# Reading a Two-Helix Surface on Aspartyl-tRNA Amidotransferase

## The surface and the starting binder

The binder covers two neighboring helices and the short loop that joins them, on a bacterial aspartyl-tRNA amidotransferase (the sequence may be one domain of it). This surface mixes a greasy strip with a dense scatter of lysines and an arginine, so it offers a binder both hydrophobic and charged partners.

Target sequence: MNISKDISSEIVESMKKKEDFKLSTLRLLKSALKNAEIDAKRELTEEEELSIIEKQAKQRREAAGQYKSAGRNDLAEKEEKELEIMEKYLPEKMSLEEVKKIVLKLKEETGATGEADFGKLMGKAMLELKGKADGGIVGSVVKEVLSDK

Starting binder, a 75-residue minibinder: SEFEKIKKELARELKKVFKEAEKKKLDIDEVIDASEKVFKKVQKKHPKELNPELKDELKDFWRDLVYKFLIKMMQ

Predicted starting complex, target first:
Amino acid sequence: MNISKDISSEIVESMKKKEDFKLSTLRLLKSALKNAEIDAKRELTEEEELSIIEKQAKQRREAAGQYKSAGRNDLAEKEEKELEIMEKYLPEKMSLEEVKKIVLKLKEETGATGEADFGKLMGKAMLELKGKADGGIVGSVVKEVLSDK
Amino acid sequence: SEFEKIKKELARELKKVFKEAEKKKLDIDEVIDASEKVFKKVQKKHPKELNPELKDELKDFWRDLVYKFLIKMMQ
């Protein structure tokens, strides 16, 4: 339970620093991890901890997008601030450049050459990049790479 | 002063929370939750004695006591 322990340490530090927003966000994250641990009736693996944190982050990302679409940028900013705090515990997401580099490597390995191979290349790319890059970004890169001459 | 009596009341109630936390091995969230309930209860008992500035000062006092206990728990 390494990530949960790191979160607990940051909760205590946030109390010392009077960082109430950060404290509230970290306690929400810790609660989600605790609930999952109770349901599992054992300690979570680090991979399981990351999955739970990613789910919490995804919810904030989606809520922020919905608030922006509704013209409520004030509420979107709150969600984005929570997201930023949660992302510190997640692996760094790959940049567009890094995704493109991997997709080009997979294109060569699979022999994909045109738009007819989109499903083939997309499937391989999603398997390789799951959890590391946004699926929409991966799809855009795959399409771009197969259209490039 | 009346404020010092309120601080002593809060400290006594928090001490009960900390003793129970050690006995039952409560986690950090359970300690914070129980301590917050105590803080709100004490604050509500003294509406005329606690202006906004004194409420903030009482919150700082609460935070300091809870922080010190949490550090002790983590050792």
């Amino acid at each position: 339970m390494n990530i949960s322990k790191d979160i607990s340490s940051e909760i205590v530090e946030s109390m010392k620093k009077k960082e109430d927003f950060k404290l509230s966000t970290l306690r929400l994250l810790k609660s989600a991890l605790k609930n999952a641990e109770i349901d599992a009736k054992r300690e979570l693996t680090e991979e399981e901890e990351l999955s739970i944190i990613e789910k919490q982050a995804k919810q904030r990302r989606e809520a922020a997008g919905q608030y922006k679409s509704a013209g409520r940028n004030d509420l979107a900013e709150k969600e984005e601030k929570e997201l930023e705090i949660m992302e510190k515990y997640l692996p760094e997401k790959m940049s567009l450049e890094e995704v493109k580099k991997i997709v080009l490597k997979l294109k060569e390995e699979t022999g994909a050459t045109g738009e007819a191979d989109f499903g083939k290349l997309m499937g391989k790319a999603m398997l390789e990049l799951k959890g590391k890059a946004d699926g929409g970004i991966v799809g855009s890169v795959v399409k771009e790479v197969l259209s490039d001459k | 002063s009346e404020f010092e009596k309120i601080k002593k009341e809060l400290a006594r109630e928090l001490k009960k929370v900390f003793k129970e936390a050690e006995k039952k091995k409560l986690d950090i969230d359970e300690v914070i939750d129980a301590s917050e309930k105590v803080f709100k209860k004490v604050q509500k008992k003294h509406p005329k004695e606690l202006n906004p500035e004194l409420k903030d000062e009482l919150k700082d006092f609460w935070r300091d006591l809870v922080y010190k206990f949490l550090i002790k728990m983590m050792q």

On the target, V12 and M15 form the greasy strip, K18 and D20 sit at or beside the loop, and R27, K30 and K34 line the second helix. The binder answers with two helices. Its helix 2, with the loop just before it, brings acids (D27, D29, E30, D33, E36) to the target's R27 and K34, while I32 lies against M15 and R27. Its helix 3 lays W62, V66, Y67, L70, I71 and M74 along the greasy strip, with D60 and R63 near K18.

Every structure and every binding effect described here is a computed estimate, and only experiments could confirm it. Each mutant is compared with the parent sequence, the best design so far. A swap is carried forward only if the mutant is predicted to improve on that parent.

## The start of helix 2 and the middle of helix 3

The first mutant combines I28V and D29S on helix 2. In the parent sequence, I28 rests on the target's S8, and D29 forms a salt bridge with R27 while lying against K30. Computed binding is essentially unchanged, so the parent sequence stays. V28 now reaches S8, I11 and V12, but S29 has only faint contact with R27 and K30. A gain at one position may offset a loss at the other, though the pair cannot show this.

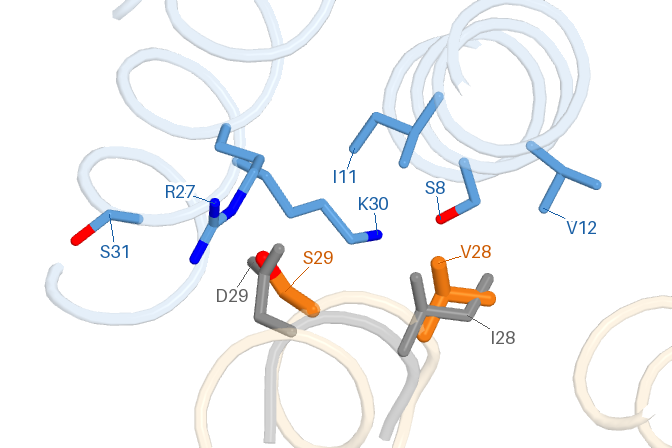
I28V and D29S near the target's S8, I11, V12, R27 and K30, with the old side chain gray, the new one orange and the target blue. In every panel, a dashed line is a polar contact in that particular model; the text follows the consensus of the predictions, so the two can differ.

Next comes R63F, in the middle of helix 3. R63 pairs with the target's D20 and lies along M15 and K18, but its positive charge also sits close to that of K18. The mutant is more likely to bind, by the model, and F63 joins the parent sequence. The ring covers M15, K18 and D20, while the binder's K59 takes over the salt bridge to D20. A likely reason is that the swap removes a like-charge clash and adds greasy surface beside M15.

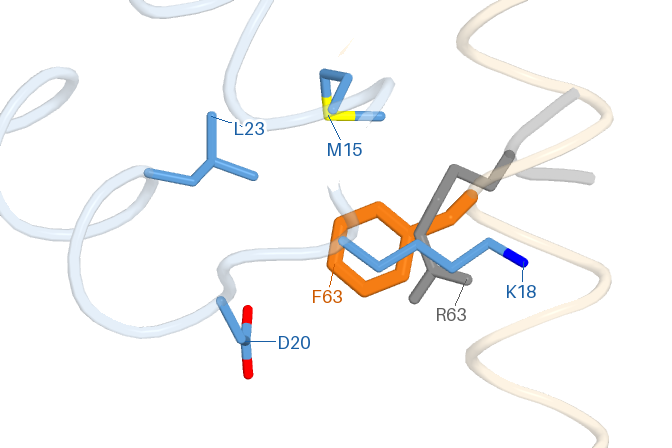
R63F beside the target's M15, K18, D20 and L23.

## Helix 3, from the loop side to the far end

D64P changes the residue after F63. D64 holds a salt bridge with the target's K18. With proline there, the modelled interaction gets much weaker, and the swap is dropped. The model does not place P64 with any confidence. Proline has no charge to offer K18 and tends to break helices, so either effect could contribute.

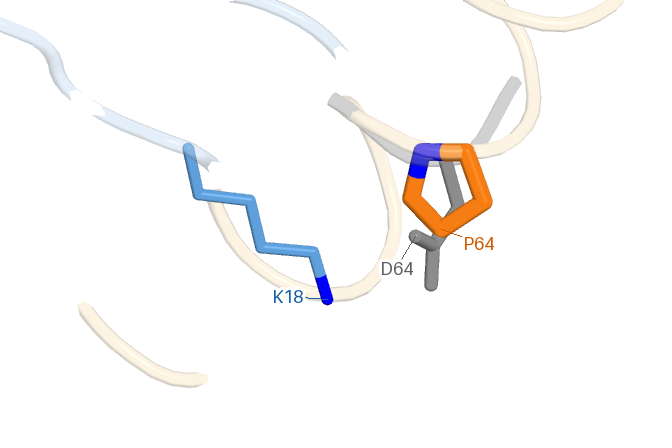
D64P near the target's K18, with the variant laid onto the earlier design's pose.

The next mutant pairs D64E with L70M. D64 again starts in its salt bridge with K18, and L70 has light contact with the target's V12 and M15. This mutant scores far below the parent sequence, which is kept. E64 settles on no lasting partner, M70 rests on V12, and the binder's M74 lets go of V12. The lost salt bridge may matter, but with two swaps made together neither can be blamed alone.

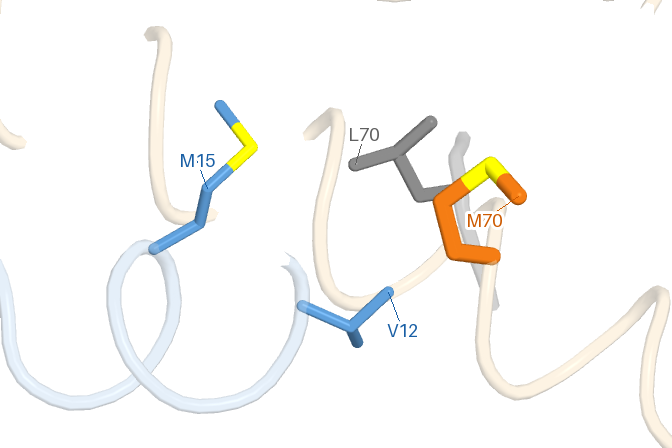
L70M near the target's V12 and M15.

## Where the two binder helices meet the greasy strip

I32L is a swap on helix 2 between two greasy side chains of the same size but different branching. I32 touches the target's M15 and R27. Computed binding goes down, and I32 stays. L32 touches the same two residues, so the contacts do not explain the drop.

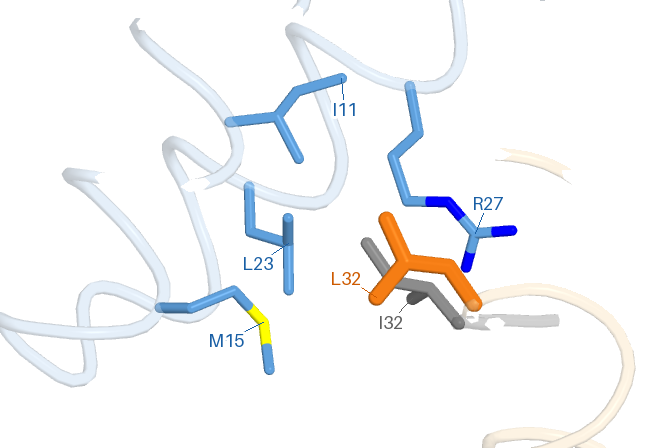
I32L near the target's I11, M15, L23 and R27.

W62D and F63W come together on helix 3. W62 covers the target's M15, and F63 covers M15, K18 and D20. The mutant is predicted to bind more weakly than the parent sequence, so both swaps are left behind. D62 finds no lasting partner on the target, whereas W63 keeps all of F63's contacts and adds L23. Losing the greasy ring at 62 is a plausible cause, but the pairing leaves the effect of W63 unknown.

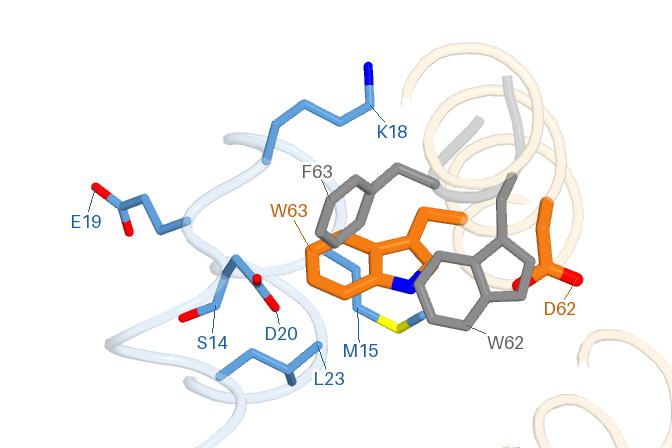
W62D and F63W around the target's M15, K18, D20 and L23.

I32L returns, this time with M74Q near the end of helix 3. I32 lies on M15 and R27 as before, and M74 lies on the target's V12. This mutant is less likely to bind, by the model, and neither swap is kept. L32 repeats the contacts of I32, while Q74 has only slight contact with V12. A polar glutamine suits greasy V12 poorly, yet I32L alone also lowers computed binding, so no separate cost can be assigned to M74Q.

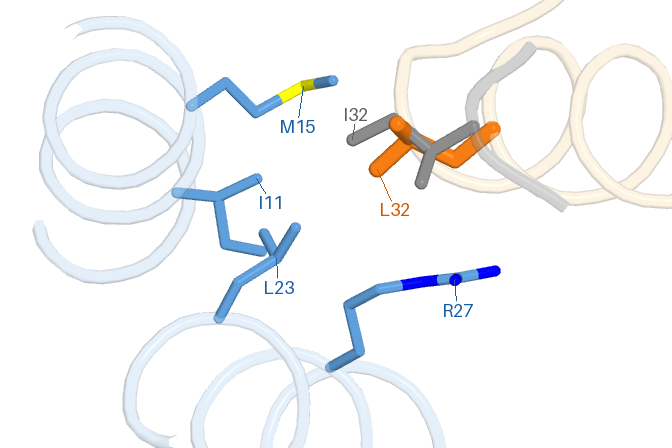
I32L, from the mutant that also carries M74Q, near the target's I11, M15, L23 and R27.

## Acids and aromatics across the two helices

D29W places a large aromatic near the start of helix 2, where D29 forms a salt bridge with the target's K30. The mutant scores far below the parent sequence, and D29 remains. The model gives no trustworthy placement for W29. Its bulk may be hard to fit here, and it cannot replace the acid's charge.

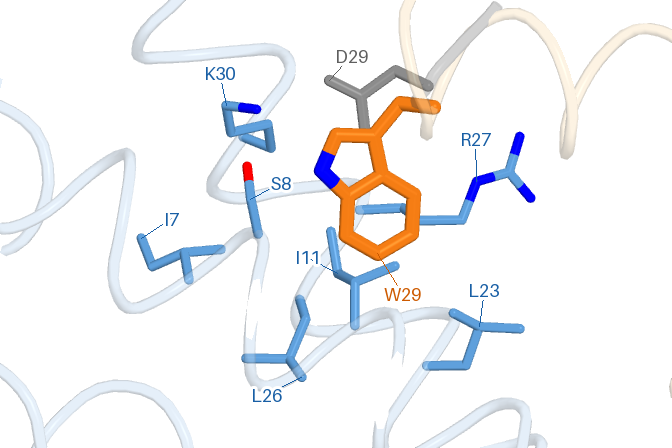
D29W near the target's I11, R27 and K30, with the variant laid onto the earlier design's pose.

Y67M is on helix 3, where Y67 spans the target's V12, M15 and K16. Computed binding falls sharply, and Y67 is retained. M67 is greasy too, but its position is not modelled reliably. Methionine lacks the tyrosine's ring and hydroxyl, which suggests that greasiness alone is not enough at this site.

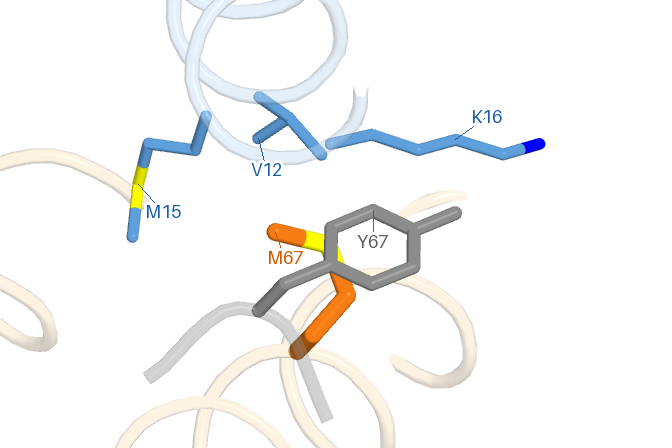
Y67M near the target's V12, M15 and K16.

E30D and D60E trade one acid for the other at two positions. E30 has weak contact with the target's K34, and D60 rests against K18. The mutant is predicted to bind much more weakly, so the parent sequence is unchanged. On paper little is lost: D30 forms a salt bridge with K34, and E60 still rests against K18. The contacts do not account for the result, and the two swaps cannot be separated.

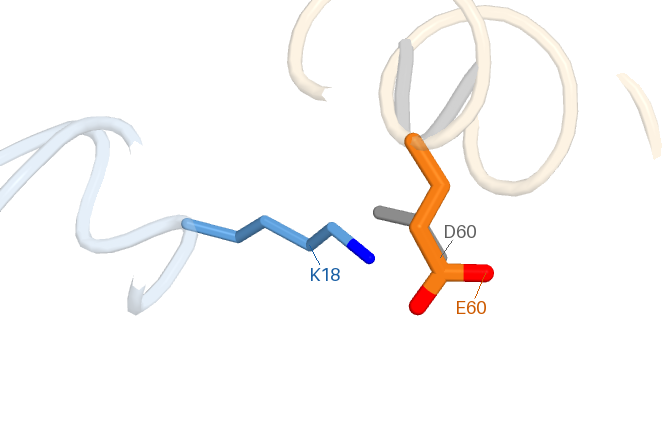
D60E, from the mutant that also carries E30D, near the target's K18.

F63D puts an acid where the phenylalanine covers the target's M15, K18 and D20. The modelled interaction gets far weaker, and F63 stays. D63 does form a salt bridge with K18, and D60 gains one as well, but the one between K59 and D20 disappears. Aspartate has no greasy surface for M15 and shares D20's negative charge, so the new pairing probably does not repay what the ring provided.

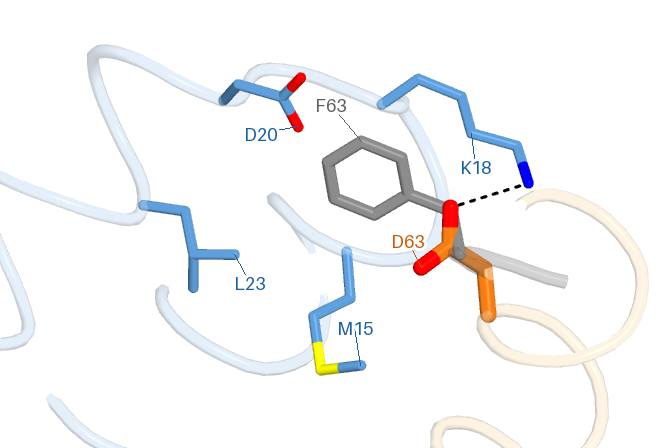
F63D near the target's M15, K18, D20 and L23.

Y67E tests an acid in place of the tyrosine that touches V12, M15 and K16. This mutant, too, is much less likely to bind than the parent sequence, by the model, and is set aside. E67 has no dependable modelled position. Its charge might appeal to K16, but it is a poor match for greasy V12 and M15.

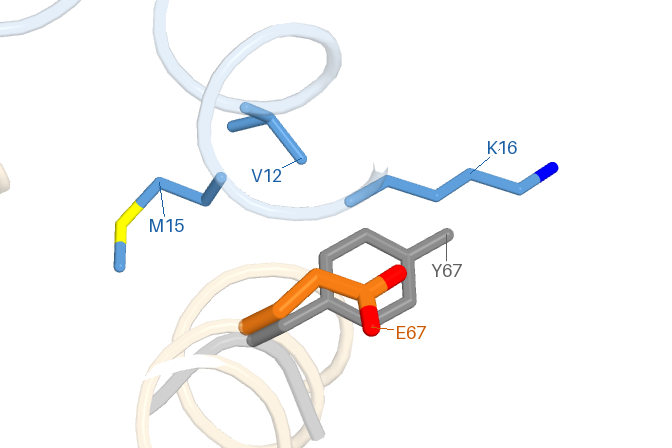
Y67E near the target's V12, M15 and K16.

## Positions 29 and 64, and the neighbors of the loop

D29L and D64E are made together. D29 forms a salt bridge with the target's K30, and D64 forms one with K18. The pair is predicted to bind more tightly, and L29 and E64 join F63 in the parent sequence. L29 lies across R27, K30 and S31, and E64 keeps the salt bridge while also resting along K18. Leucine may suit the long carbon chains of R27 and K30, but how much each swap contributes is unresolved.

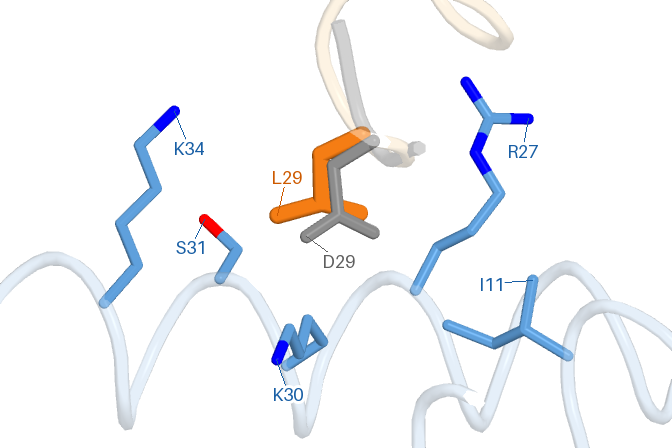
D29L near the target's R27, K30, S31 and K34.

K59N removes a positive charge from helix 3. K59 holds a salt bridge with the target's D20. The mutant scores far below the new parent sequence, and K59 stays. N59 makes no lasting contact, and E64 no longer rests along K18. Neutral asparagine cannot form the charge pair with D20, which probably explains much of the loss.

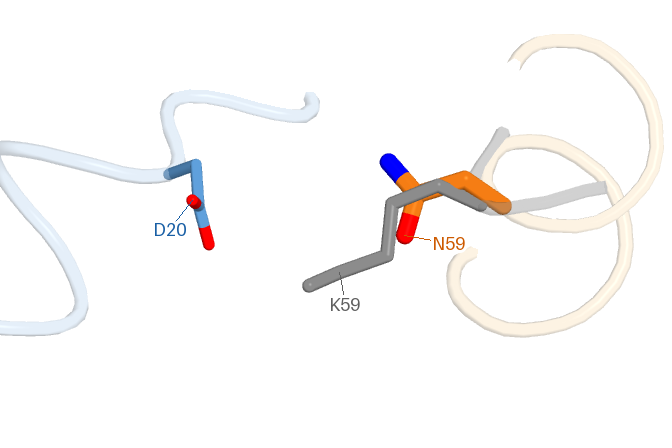
K59N near the target's D20.

F39L and L54D lie on helices 2 and 3, and neither F39 nor L54 has a lasting contact with the target. Computed binding holds level, so the parent sequence stands. L39 and D54 do not touch the target either, which fits the flat result. It says nothing about whether the swaps affect the binder's own folding.

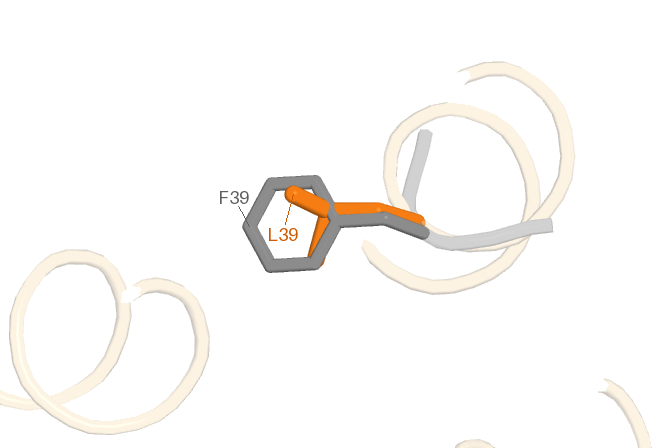
F39L, with no target residue close enough to be drawn.

F63L keeps position 63 greasy but removes the ring, which in the parent sequence touches M15, K18, D20 and L23. The mutant is predicted to bind far more weakly, and F63 is kept. L63 touches only K18, and W62 loses its hold on M15. Leucine is smaller and not aromatic, so it likely covers too little of this patch.

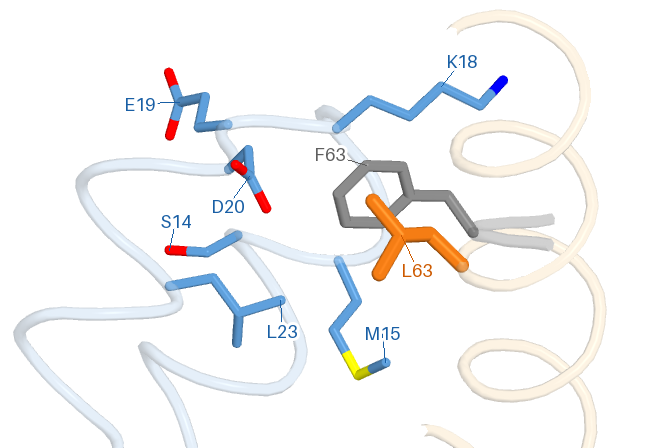
F63L near the target's M15, K18, D20 and L23.

## The acids and isoleucine of helix 2

I32L is now made on the parent sequence that carries L29 and E64. Here I32 touches only the target's R27. The mutant scores about level with its parent, so I32 is kept. L32 touches M15 as well as R27, and L29 reaches K34, but E30 loses its salt bridge with K34. These changes may cancel out, and the effect of this swap seems to depend on its surroundings.

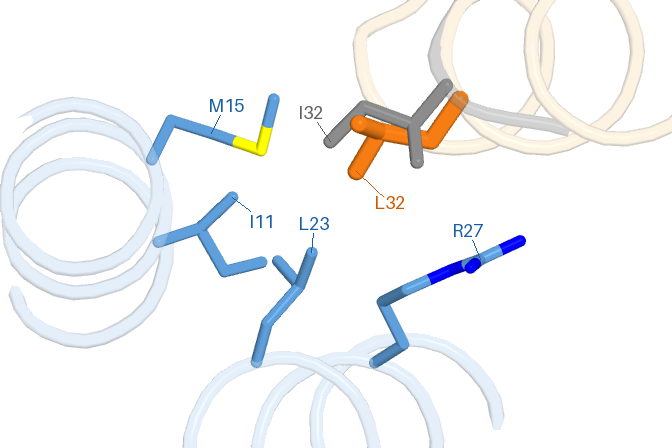
I32L near the target's I11, M15, L23 and R27.

D27N is in the loop just before helix 2, where D27 forms a salt bridge with the target's K34. Computed binding goes down steeply, and D27 stays. N27 has little more than a light touch on K34, and E30 loses its salt bridge there too. Asparagine is close to aspartate in size but carries no charge, so the missing charge is the likely cause.

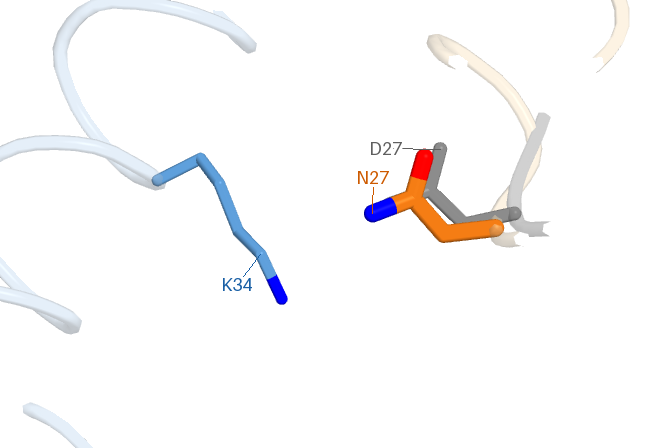
D27N near the target's K34.

E30R reverses the charge at a position where E30 forms a salt bridge with the same K34. The modelled interaction becomes much weaker, and E30 is retained. R30 has only marginal contact with K34, and the salt bridge between K59 and D20 is lost as well. Two positive charges repel, which plausibly explains the poor fit.

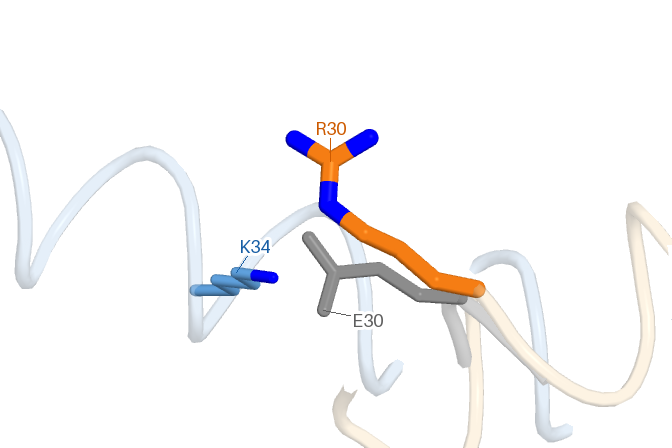
E30R near the target's K34.

## The final design

The best design overall is the parent sequence carrying R63F, D29L and D64E. By the model, it is far more likely to bind than the starting binder, and its predicted interface is confident.

Final binder: SEFEKIKKELARELKKVFKEAEKKKLDILEVIDASEKVFKKVQKKHPKELNPELKDELKDFWFELVYKFLIKMMQ

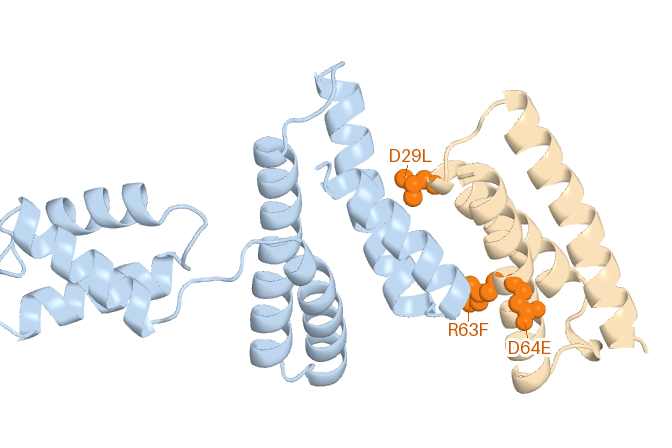
The whole final complex, with the target pale blue, the binder pale orange and the side chains that differ from the start shown as orange spheres.

## What this target wants from a binder

The predictions favor an aromatic core on helix 3. Position 63 wants a phenylalanine over the target's M15, K18, D20 and L23: arginine, aspartate and leucine all score lower, and tryptophan was tried only alongside the loss of W62. Position 67 wants its tyrosine against V12, M15 and K16, since neither methionine nor glutamate holds up. W62 also appears worth keeping over M15, though its removal was never tested alone.

Around that core, the predictions favor charges opposite to the target's. D27 and E30 face K34, and K59 faces D20. Neutralizing D27 or K59, or reversing E30, is predicted to be costly. Position 64 favors an acid facing K18 and disfavors proline. Glutamate there does well beside L29 but poorly beside M70, so its own value remains open.

Position 29 seems to accept a mid-sized greasy leucine across R27, K30 and S31, although that evidence comes from a paired swap, and tryptophan does badly. Isoleucine at 32 is a safe choice, because leucine there is worse or at best equal.

The main things to avoid are a positive charge facing K34 or K18, an acid in place of the rings that cover M15, and the loss of a charge that already has a partner. A new salt bridge is not enough by itself: F63D gains one and is still predicted to bind far more weakly.